# Designing a minibinder against an Aeromonas anti-anti-sigma factor

The target is an anti-anti-sigma factor from Aeromonas, or possibly one domain of it. Its binding site is mostly helical, with some loop residues, and mixes nonpolar side chains with polar and charged ones.

Target sequence: MESMTYTLNDIQVVVLENEFDAMAVSELRPLFETLSTHPGDILADISDVHFIDSSGIGALVFLYKRLIMNGHQMALVCGPGQPHDLLEMLHIDRVIPCHESLKAYMRSRGMMAAAS

Starting minibinder, 72 residues long: SNPNRFSVQEFKELFEKYPELEKLVKKILDEKDNEIVKGYLKQMEKAAESMKDEREAEVAFAILGILARFVK

Computed backbone of the complex, before any changes:
């Protein structure tokens, strides 16, 4: 699976899609190792992920832990669906901020005019 | 059920049956002292090892694997 990445000001965005399971984690491991040393904040956009398993959650936690150790922040874009429900069930959203959309994330960062 | 795929419902049912596990999850997520977190992880490990239902133990170990990432 090829990853999709782009920057939003100083924020590195990684876009995941489809299923973020053990196979996807294995394929994306080199990218996640690189992101773990990124000199800035990271947004993981999982809005197009319809299924995540424990391996996928573990990969997100790994990345989060490495970033906070380096003094940076991590957040998720995660709309309604199985990944959101799993993150809430495991209480991971108490630690990694989850936003309903990229627009909501940008608003939380002060990167948009205050219009809905 | 798929042995490599745990549903949200399976996690919910595990916490309903073993509410002490859900309490440990919350303690781990709220705690900043790594040595205290390791203690909570050991408690989760012992609970999972004592489970008679193999699928329930697998779900519990999946949670343990996720949360262990918080202490390296």

Every structure here is modelled, and every effect on binding comes from a computed interface score rather than an experiment. Each trial makes one mutation in the reference, meaning the best binder design so far.

## Trial 1: Lys26Leu

Q: Binder Lys26, in helix 2, rests against target His91 and lies near the like-charged target Arg94. What does Lys26Leu do?

A: It is expected to enhance affinity, and the variant becomes the reference. Leu26 packs against both target residues, probably relieving charge repulsion while adding nonpolar contact.

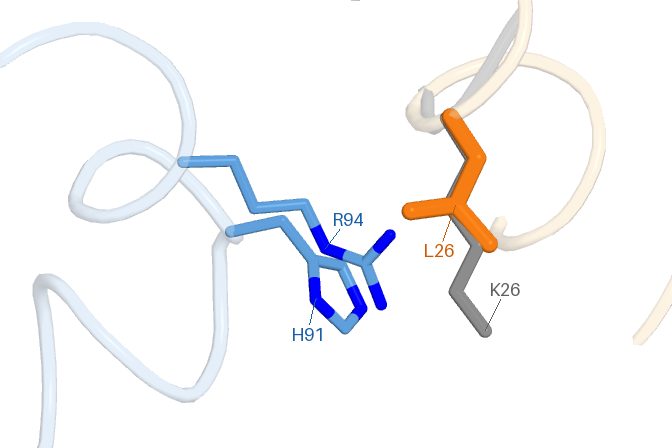
Lys26Leu is shown with the old side chain in gray, the new one in orange, and target His91 and Arg94 in blue. Each close-up shows one of several predicted models, with close polar atoms joined by dashes; the text goes by what most predictions agree on, which may be fewer bonds.

## Trial 2: Leu29Lys

Q: Further along helix 2, binder Leu29 contacts target His91 and Val95. How does Leu29Lys fare?

A: It is far inferior by the score and is discarded. The model cannot place this binder reliably, so its contacts are unknown. A plausible cause is the cost of burying a charge against nonpolar surface.

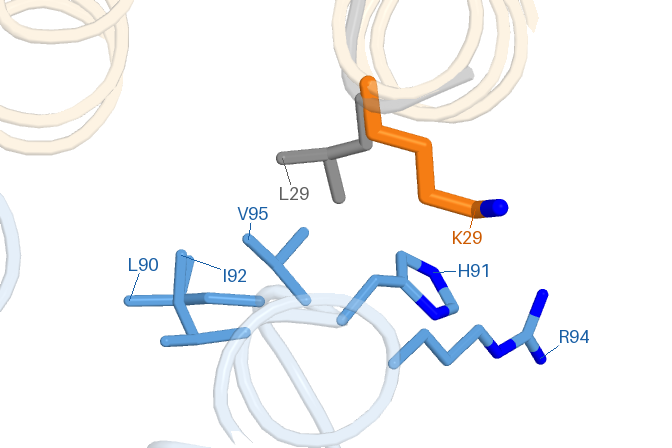
Leu29Lys is shown with target Leu90, His91, Ile92, Arg94 and Val95.

## Trial 3: Phe11Ala

Q: Binder Phe11, in helix 1, lies against target Leu86 and Leu90. What follows from Phe11Ala?

A: The variant is superior by the score and becomes the reference. Ala11 only grazes target Met89 and Leu90, but binder Phe6 now packs against target Leu86, and the backbone of binder Asn4 gains hydrogen bonds to target Ser54. Removing the ring may let the binder's N-terminal loop settle onto the target.

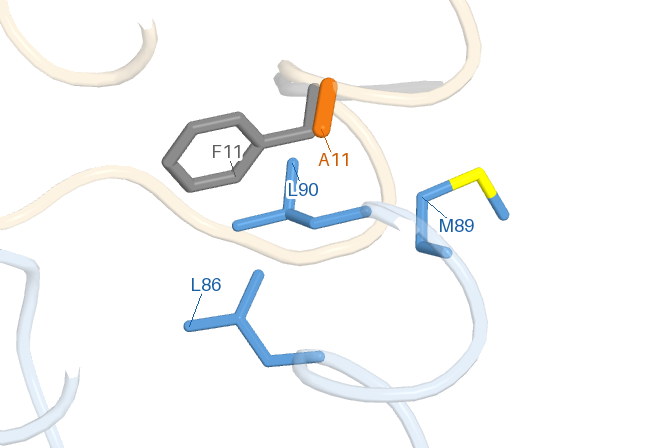
Phe11Ala appears beside target Leu86, Met89 and Leu90.

## Trial 4: Phe70Tyr

Q: In helix 4, binder Phe70 touches target Val61, Tyr64, Ile92 and Val95, and its backbone hydrogen-bonds to target Lys65. Does Phe70Tyr matter?

A: The score is about level, so the reference stays. Tyr70 packs against target Val61, Tyr64 and Lys65. Binder Leu29 gains target Ile92, while binder Arg69 loses target Val61. These exchanges may roughly cancel.

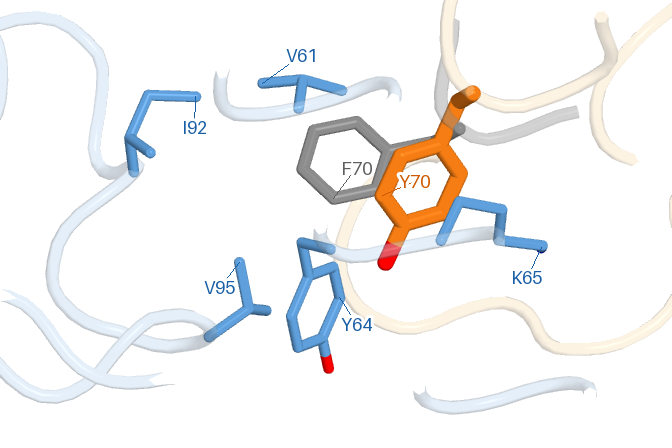
Phe70Tyr is drawn with target Val61, Tyr64, Lys65, Ile92 and Val95.

## Trial 5: Phe6Tyr

Q: Binder Phe6, in the N-terminal loop, contacts target Leu86 and Leu90. What is the effect of Phe6Tyr?

A: It is expected to reduce affinity and is dropped. Tyr6 keeps target Leu86 but trades Leu90 for packing and a hydrogen bond with target Ser54. Binder Asn4 packs against that serine but loses some hydrogen bonding to it, and binder Arg69 loses target Val61. The new hydroxyl may compete with Asn4.

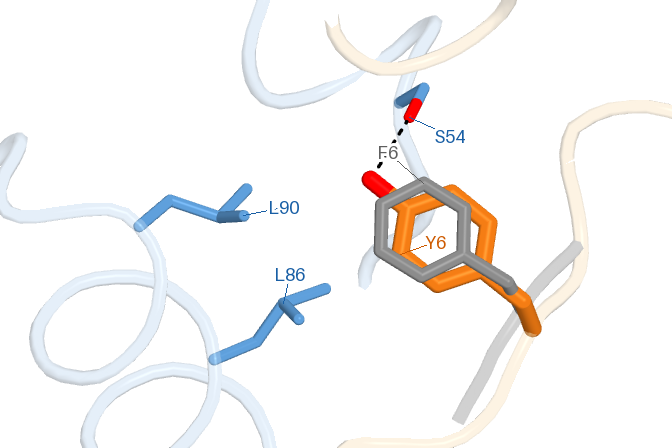
Phe6Tyr is shown with target Ser54, Leu86 and Leu90.

## Trial 6: Phe15Val

Q: Binder Phe15, in helix 1, sits against target Met89 and Leu90. How does Phe15Val compare?

A: By the score it is far inferior, and Phe15 stays. Val15 reaches only target Met89. Binder Phe6 and Leu26 also lose target Leu90 and Arg94, respectively, although binder Asn4 gains target Asp53. Valine is probably too short to cover this nonpolar patch.

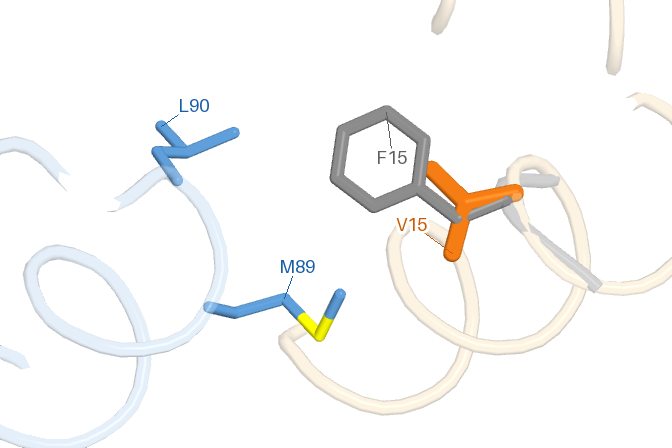
Phe15Val appears with target Met89 and Leu90.

## Trial 7: Glu22Leu

Q: Binder Glu22, in helix 2, hydrogen-bonds to target His91. What happens with Glu22Leu?

A: Reduced affinity is expected, so the reference stands. Leu22 makes only marginal contact with the histidine. The likely cost is the hydrogen bond, which a hydrocarbon side chain cannot form.

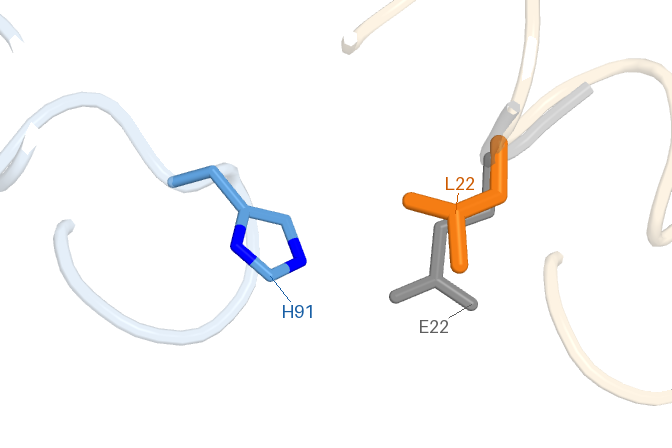
Glu22Leu is drawn beside target His91.

## Trial 8: Lys12Leu

Q: In helix 1, binder Lys12 leans on target Met89. How does Lys12Leu perform?

A: It is inferior by the score and is not kept. Leu12 touches the same methionine, so the contacts do not explain the difference.

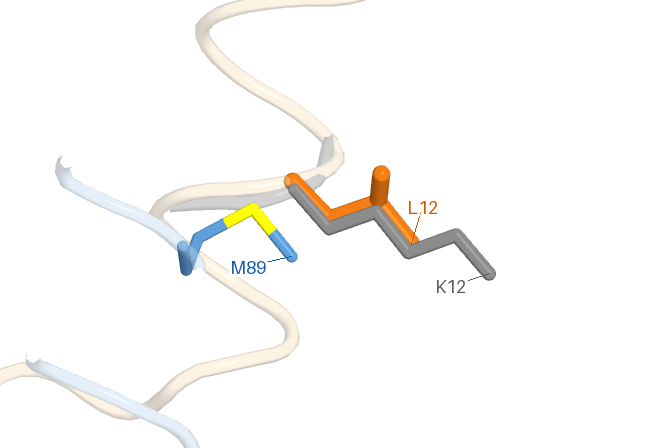
Lys12Leu is shown next to target Met89.

## Trial 9: Ala62Tyr

Q: Binder Ala62, in helix 4, just brushes target Ser54. What does Ala62Tyr do?

A: It is expected to reduce affinity greatly, and Ala62 stays. Tyr62 still scarcely meets the serine, while binder Asn4 loses its backbone-to-backbone hydrogen bond with that residue. The large ring may crowd the binder's loop out of position.

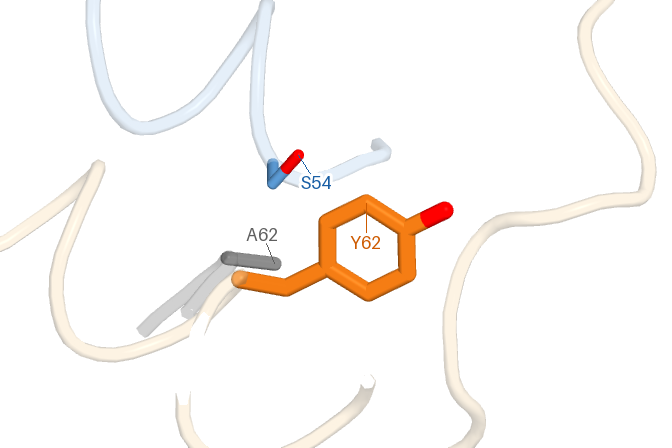
Ala62Tyr appears with target Ser54.

## Trial 10: Ile28Val

Q: Binder Ile28, in helix 2, has no consistent contact with the target. What comes of Ile28Val?

A: Predicted affinity is essentially unchanged, and the reference is retained. Val28 also lacks a lasting target contact, though binder Asn4 gains packing against target Asp53. A small trim away from the interface seems to be tolerated.

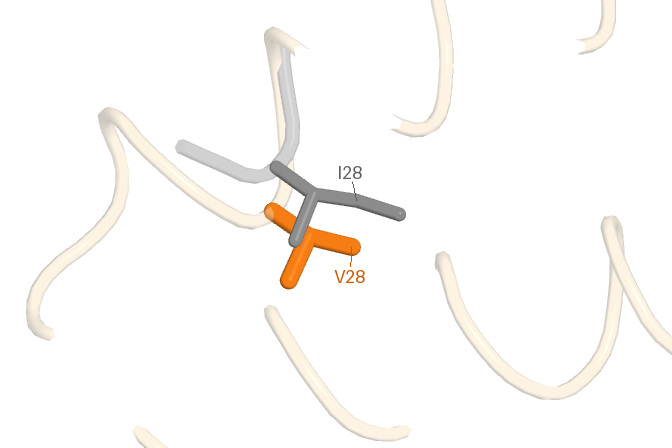
Ile28Val is shown with no target residue close enough to draw.

## Trial 11: Arg5Met

Q: Binder Arg5, in the N-terminal loop, forms salt bridges with target Glu19 and Asp21 and rests on target Phe51. How does Arg5Met fare?

A: The variant is inferior by the score and is set aside. Met5 keeps the phenylalanine contact without the salt bridges, and binder Asn4 loses hydrogen bonds to target Ser54 and Ser55. The positive charge probably anchors the loop at this acidic patch.

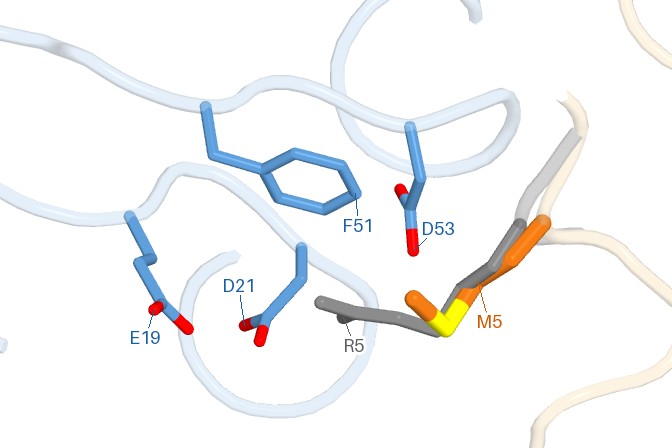
Arg5Met is drawn with target Glu19, Asp21, Phe51 and Asp53.

## Trial 12: Phe15Gln

Q: Binder Phe15 covers target Met89 and Leu90 from helix 1. What is expected of Phe15Gln?

A: A large reduction in affinity is predicted, so Phe15 remains. Gln15 hydrogen-bonds to the backbone of target Met89 but gives up the ring's packing. Together with the valine result, this suggests a need for a large nonpolar side chain.

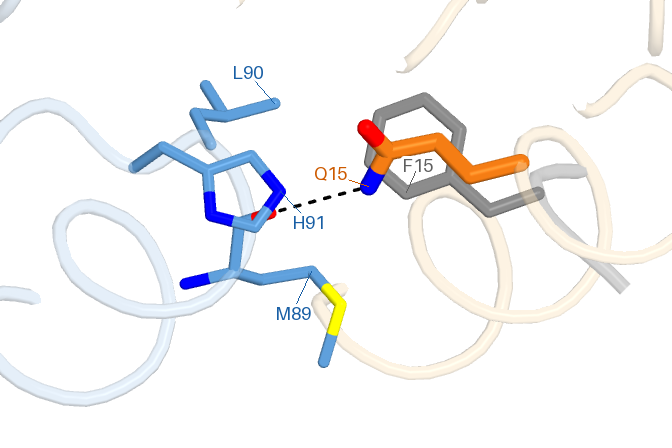
Phe15Gln appears beside target Met89, Leu90 and His91.

## Trial 13: Ile66Trp

Q: Binder Ile66, in helix 4, meets target Ser54 and Ile57. How does Ile66Trp compare?

A: It is far inferior by the score and is rejected. Trp66 keeps those contacts and adds target Leu90 and Ile92, but binder Arg69 loses target Val61 and binder Phe70 loses target Val95. The bulky indole may keep the rest of helix 4 from seating closely.

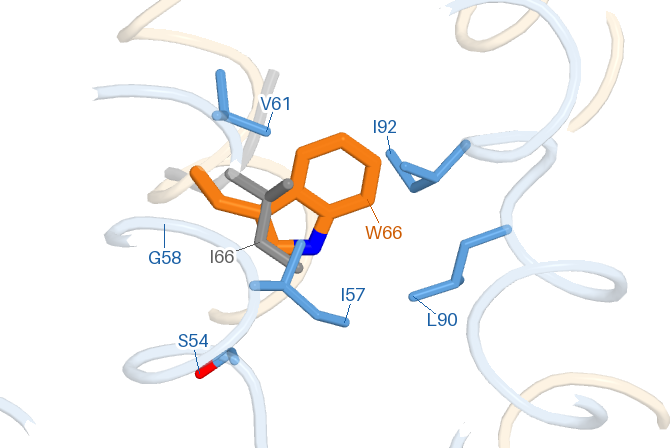
Ile66Trp is shown among target Ser54, Ile57, Gly58, Val61, Leu90 and Ile92.

## Trial 14: Leu29Ile

Q: Binder Leu29 touches target His91 and Val95 from helix 2. What does Leu29Ile change?

A: The score hardly moves, and Leu29 stays. Ile29 holds both contacts and adds target Ile92, while binder Phe6 loses target Leu90. Given the lysine result, nonpolar character seems to matter more here than exact branching.

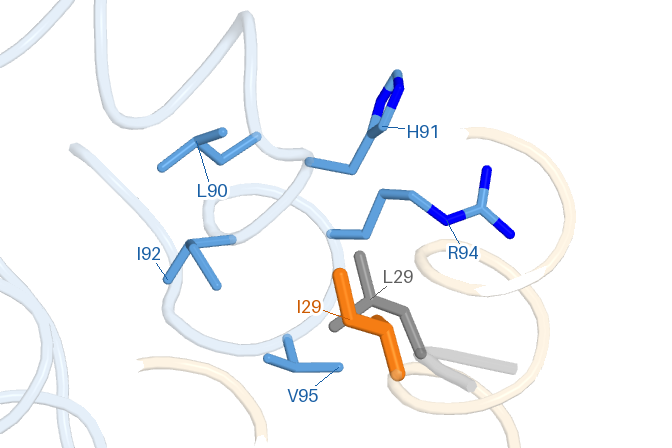
Leu29Ile is drawn with target Leu90, His91, Ile92, Arg94 and Val95.

## Trial 15: Asp30Gln

Q: Binder Asp30, in helix 2, forms a salt bridge with target Arg94. What follows from Asp30Gln?

A: Affinity is expected to stay about the same, and the reference holds. Gln30 has no persistent target contact. The bridge apparently contributes little, perhaps because water competes for both charges.

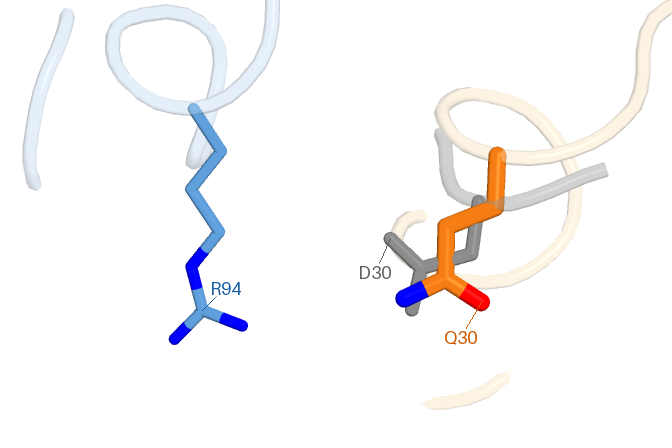
Asp30Gln appears next to target Arg94.

## Trial 16: Leu26Asp

Q: Binder Leu26, in helix 2, lies against target His91 and Arg94. How does Leu26Asp perform?

A: It is inferior by the score, so Leu26 is kept. Asp26 replaces the packing with a hydrogen bond to target His91 and a salt bridge to target Arg94. These may not repay the lost nonpolar contact and the cost of stripping water from a carboxylate.

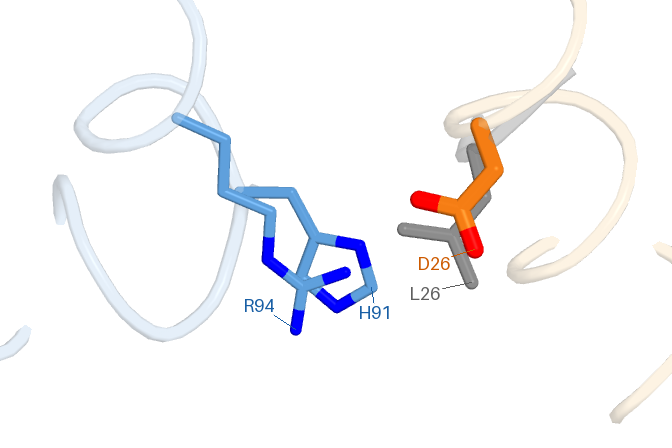
Leu26Asp is shown with target His91 and Arg94.

## Trial 17: Leu67Phe

Q: Binder Leu67, in helix 4, only skims target Ile92. What is the effect of Leu67Phe?

A: Enhanced affinity is expected, and the variant becomes the reference. Phe67 packs against target Leu90 and Ile92. The ring probably fills space that leucine leaves open, outweighing the loss of binder Phe6's contact with target Leu90 and binder Phe70's backbone hydrogen bond to target Lys65.

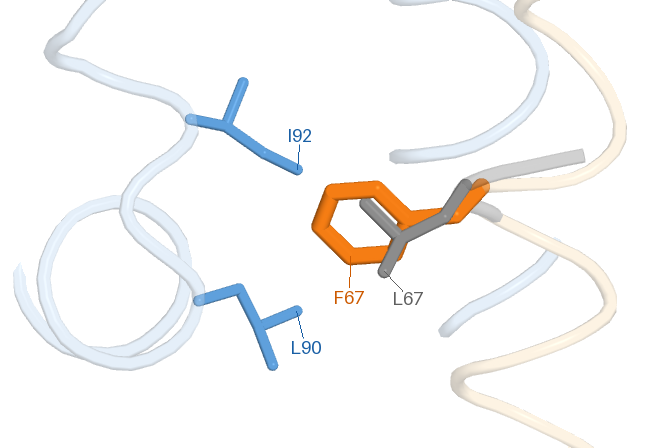
Leu67Phe is drawn beside target Leu90 and Ile92.

## Trial 18: Asp30Glu

Q: In the current reference, binder Asp30 has no stable contact with the target. Does Asp30Glu make a difference?

A: The two designs are comparable by the score, so Asp30 stays. The longer Glu30 finds no lasting target partner either, consistent with a minor role for this helix 2 position.

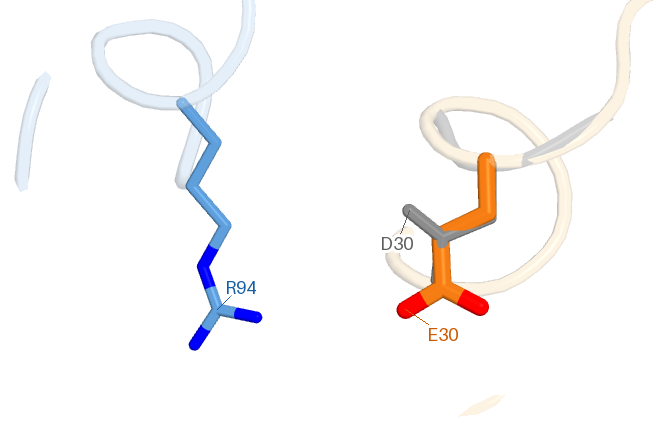
Asp30Glu appears with target Arg94.

## Trial 19: Asn34Arg

Q: Binder Asn34, in helix 3, makes glancing contact with target Lys65. What happens with Asn34Arg?

A: No clear change in affinity is expected, and the reference stands. Arg34 makes no sustained target contact, and binder Asn4 loses a backbone hydrogen bond to target Ser54. Position 34 is probably too peripheral to matter much.

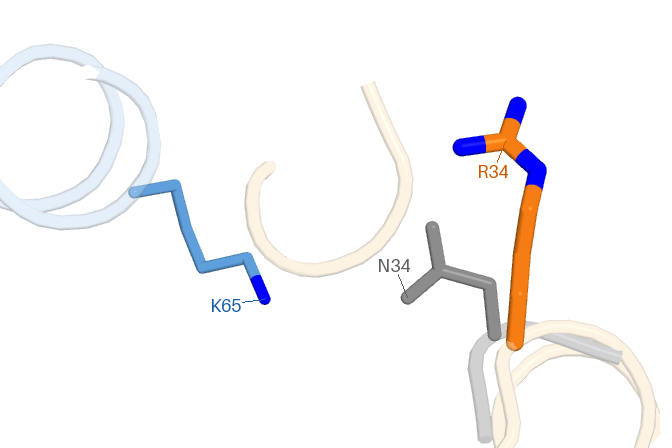
Asn34Arg is shown near target Lys65.

## What this target wants from a binder

The best design carries Lys26Leu + Phe11Ala + Leu67Phe. It is far superior to the start by the score, and its interface is predicted with confidence.

Final sequence: SNPNRFSVQEAKELFEKYPELEKLVLKILDEKDNEIVKGYLKQMEKAAESMKDEREAEVAFAILGIFARFVK

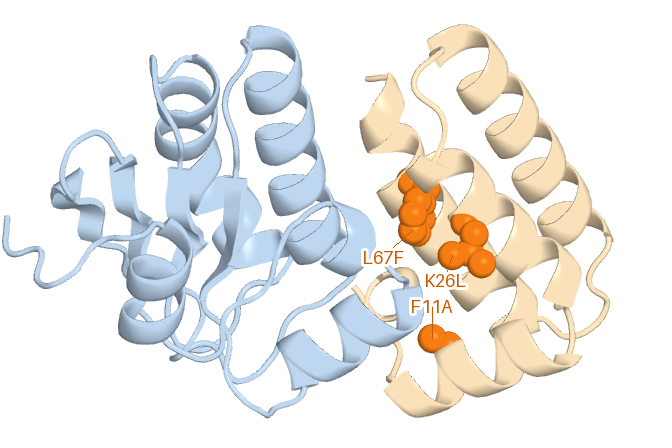
The whole final complex is shown with the target in pale blue, the binder in pale orange, and the side chains of Lys26Leu + Phe11Ala + Leu67Phe as orange spheres.

The predictions favor well-fitted nonpolar cover over the target stretch from Leu86 to Val95. On the binder, that means phenylalanine at positions 6, 15 and 67, leucine at 26, and leucine or isoleucine at 29. Binder Val8 and Ile63 also pack here, though neither is varied. Binder Ile66 and an aromatic ring at 70 extend the cover to target Ile57, Val61 and Tyr64.

Among polar contacts, the predictions favor binder Arg5 against target Glu19 and Asp21, and binder Glu22 against target His91. They also prefer lysine to leucine at binder position 12. Alanine is favored at binder positions 11 and 62, possibly because it leaves room for Asn4 to hydrogen-bond with target Ser54. Binder positions 28, 30 and 34 are indifferent to the mutations tried.

The binder changes that the predictions disfavor are charge at 26, lysine at 29, a smaller or polar residue at 15, tyrosine at 6, nonpolar replacements at 5 and 22, and bulky rings at 11, 62 and 66. A new hydrogen bond or salt bridge should be weighed against the packing it displaces.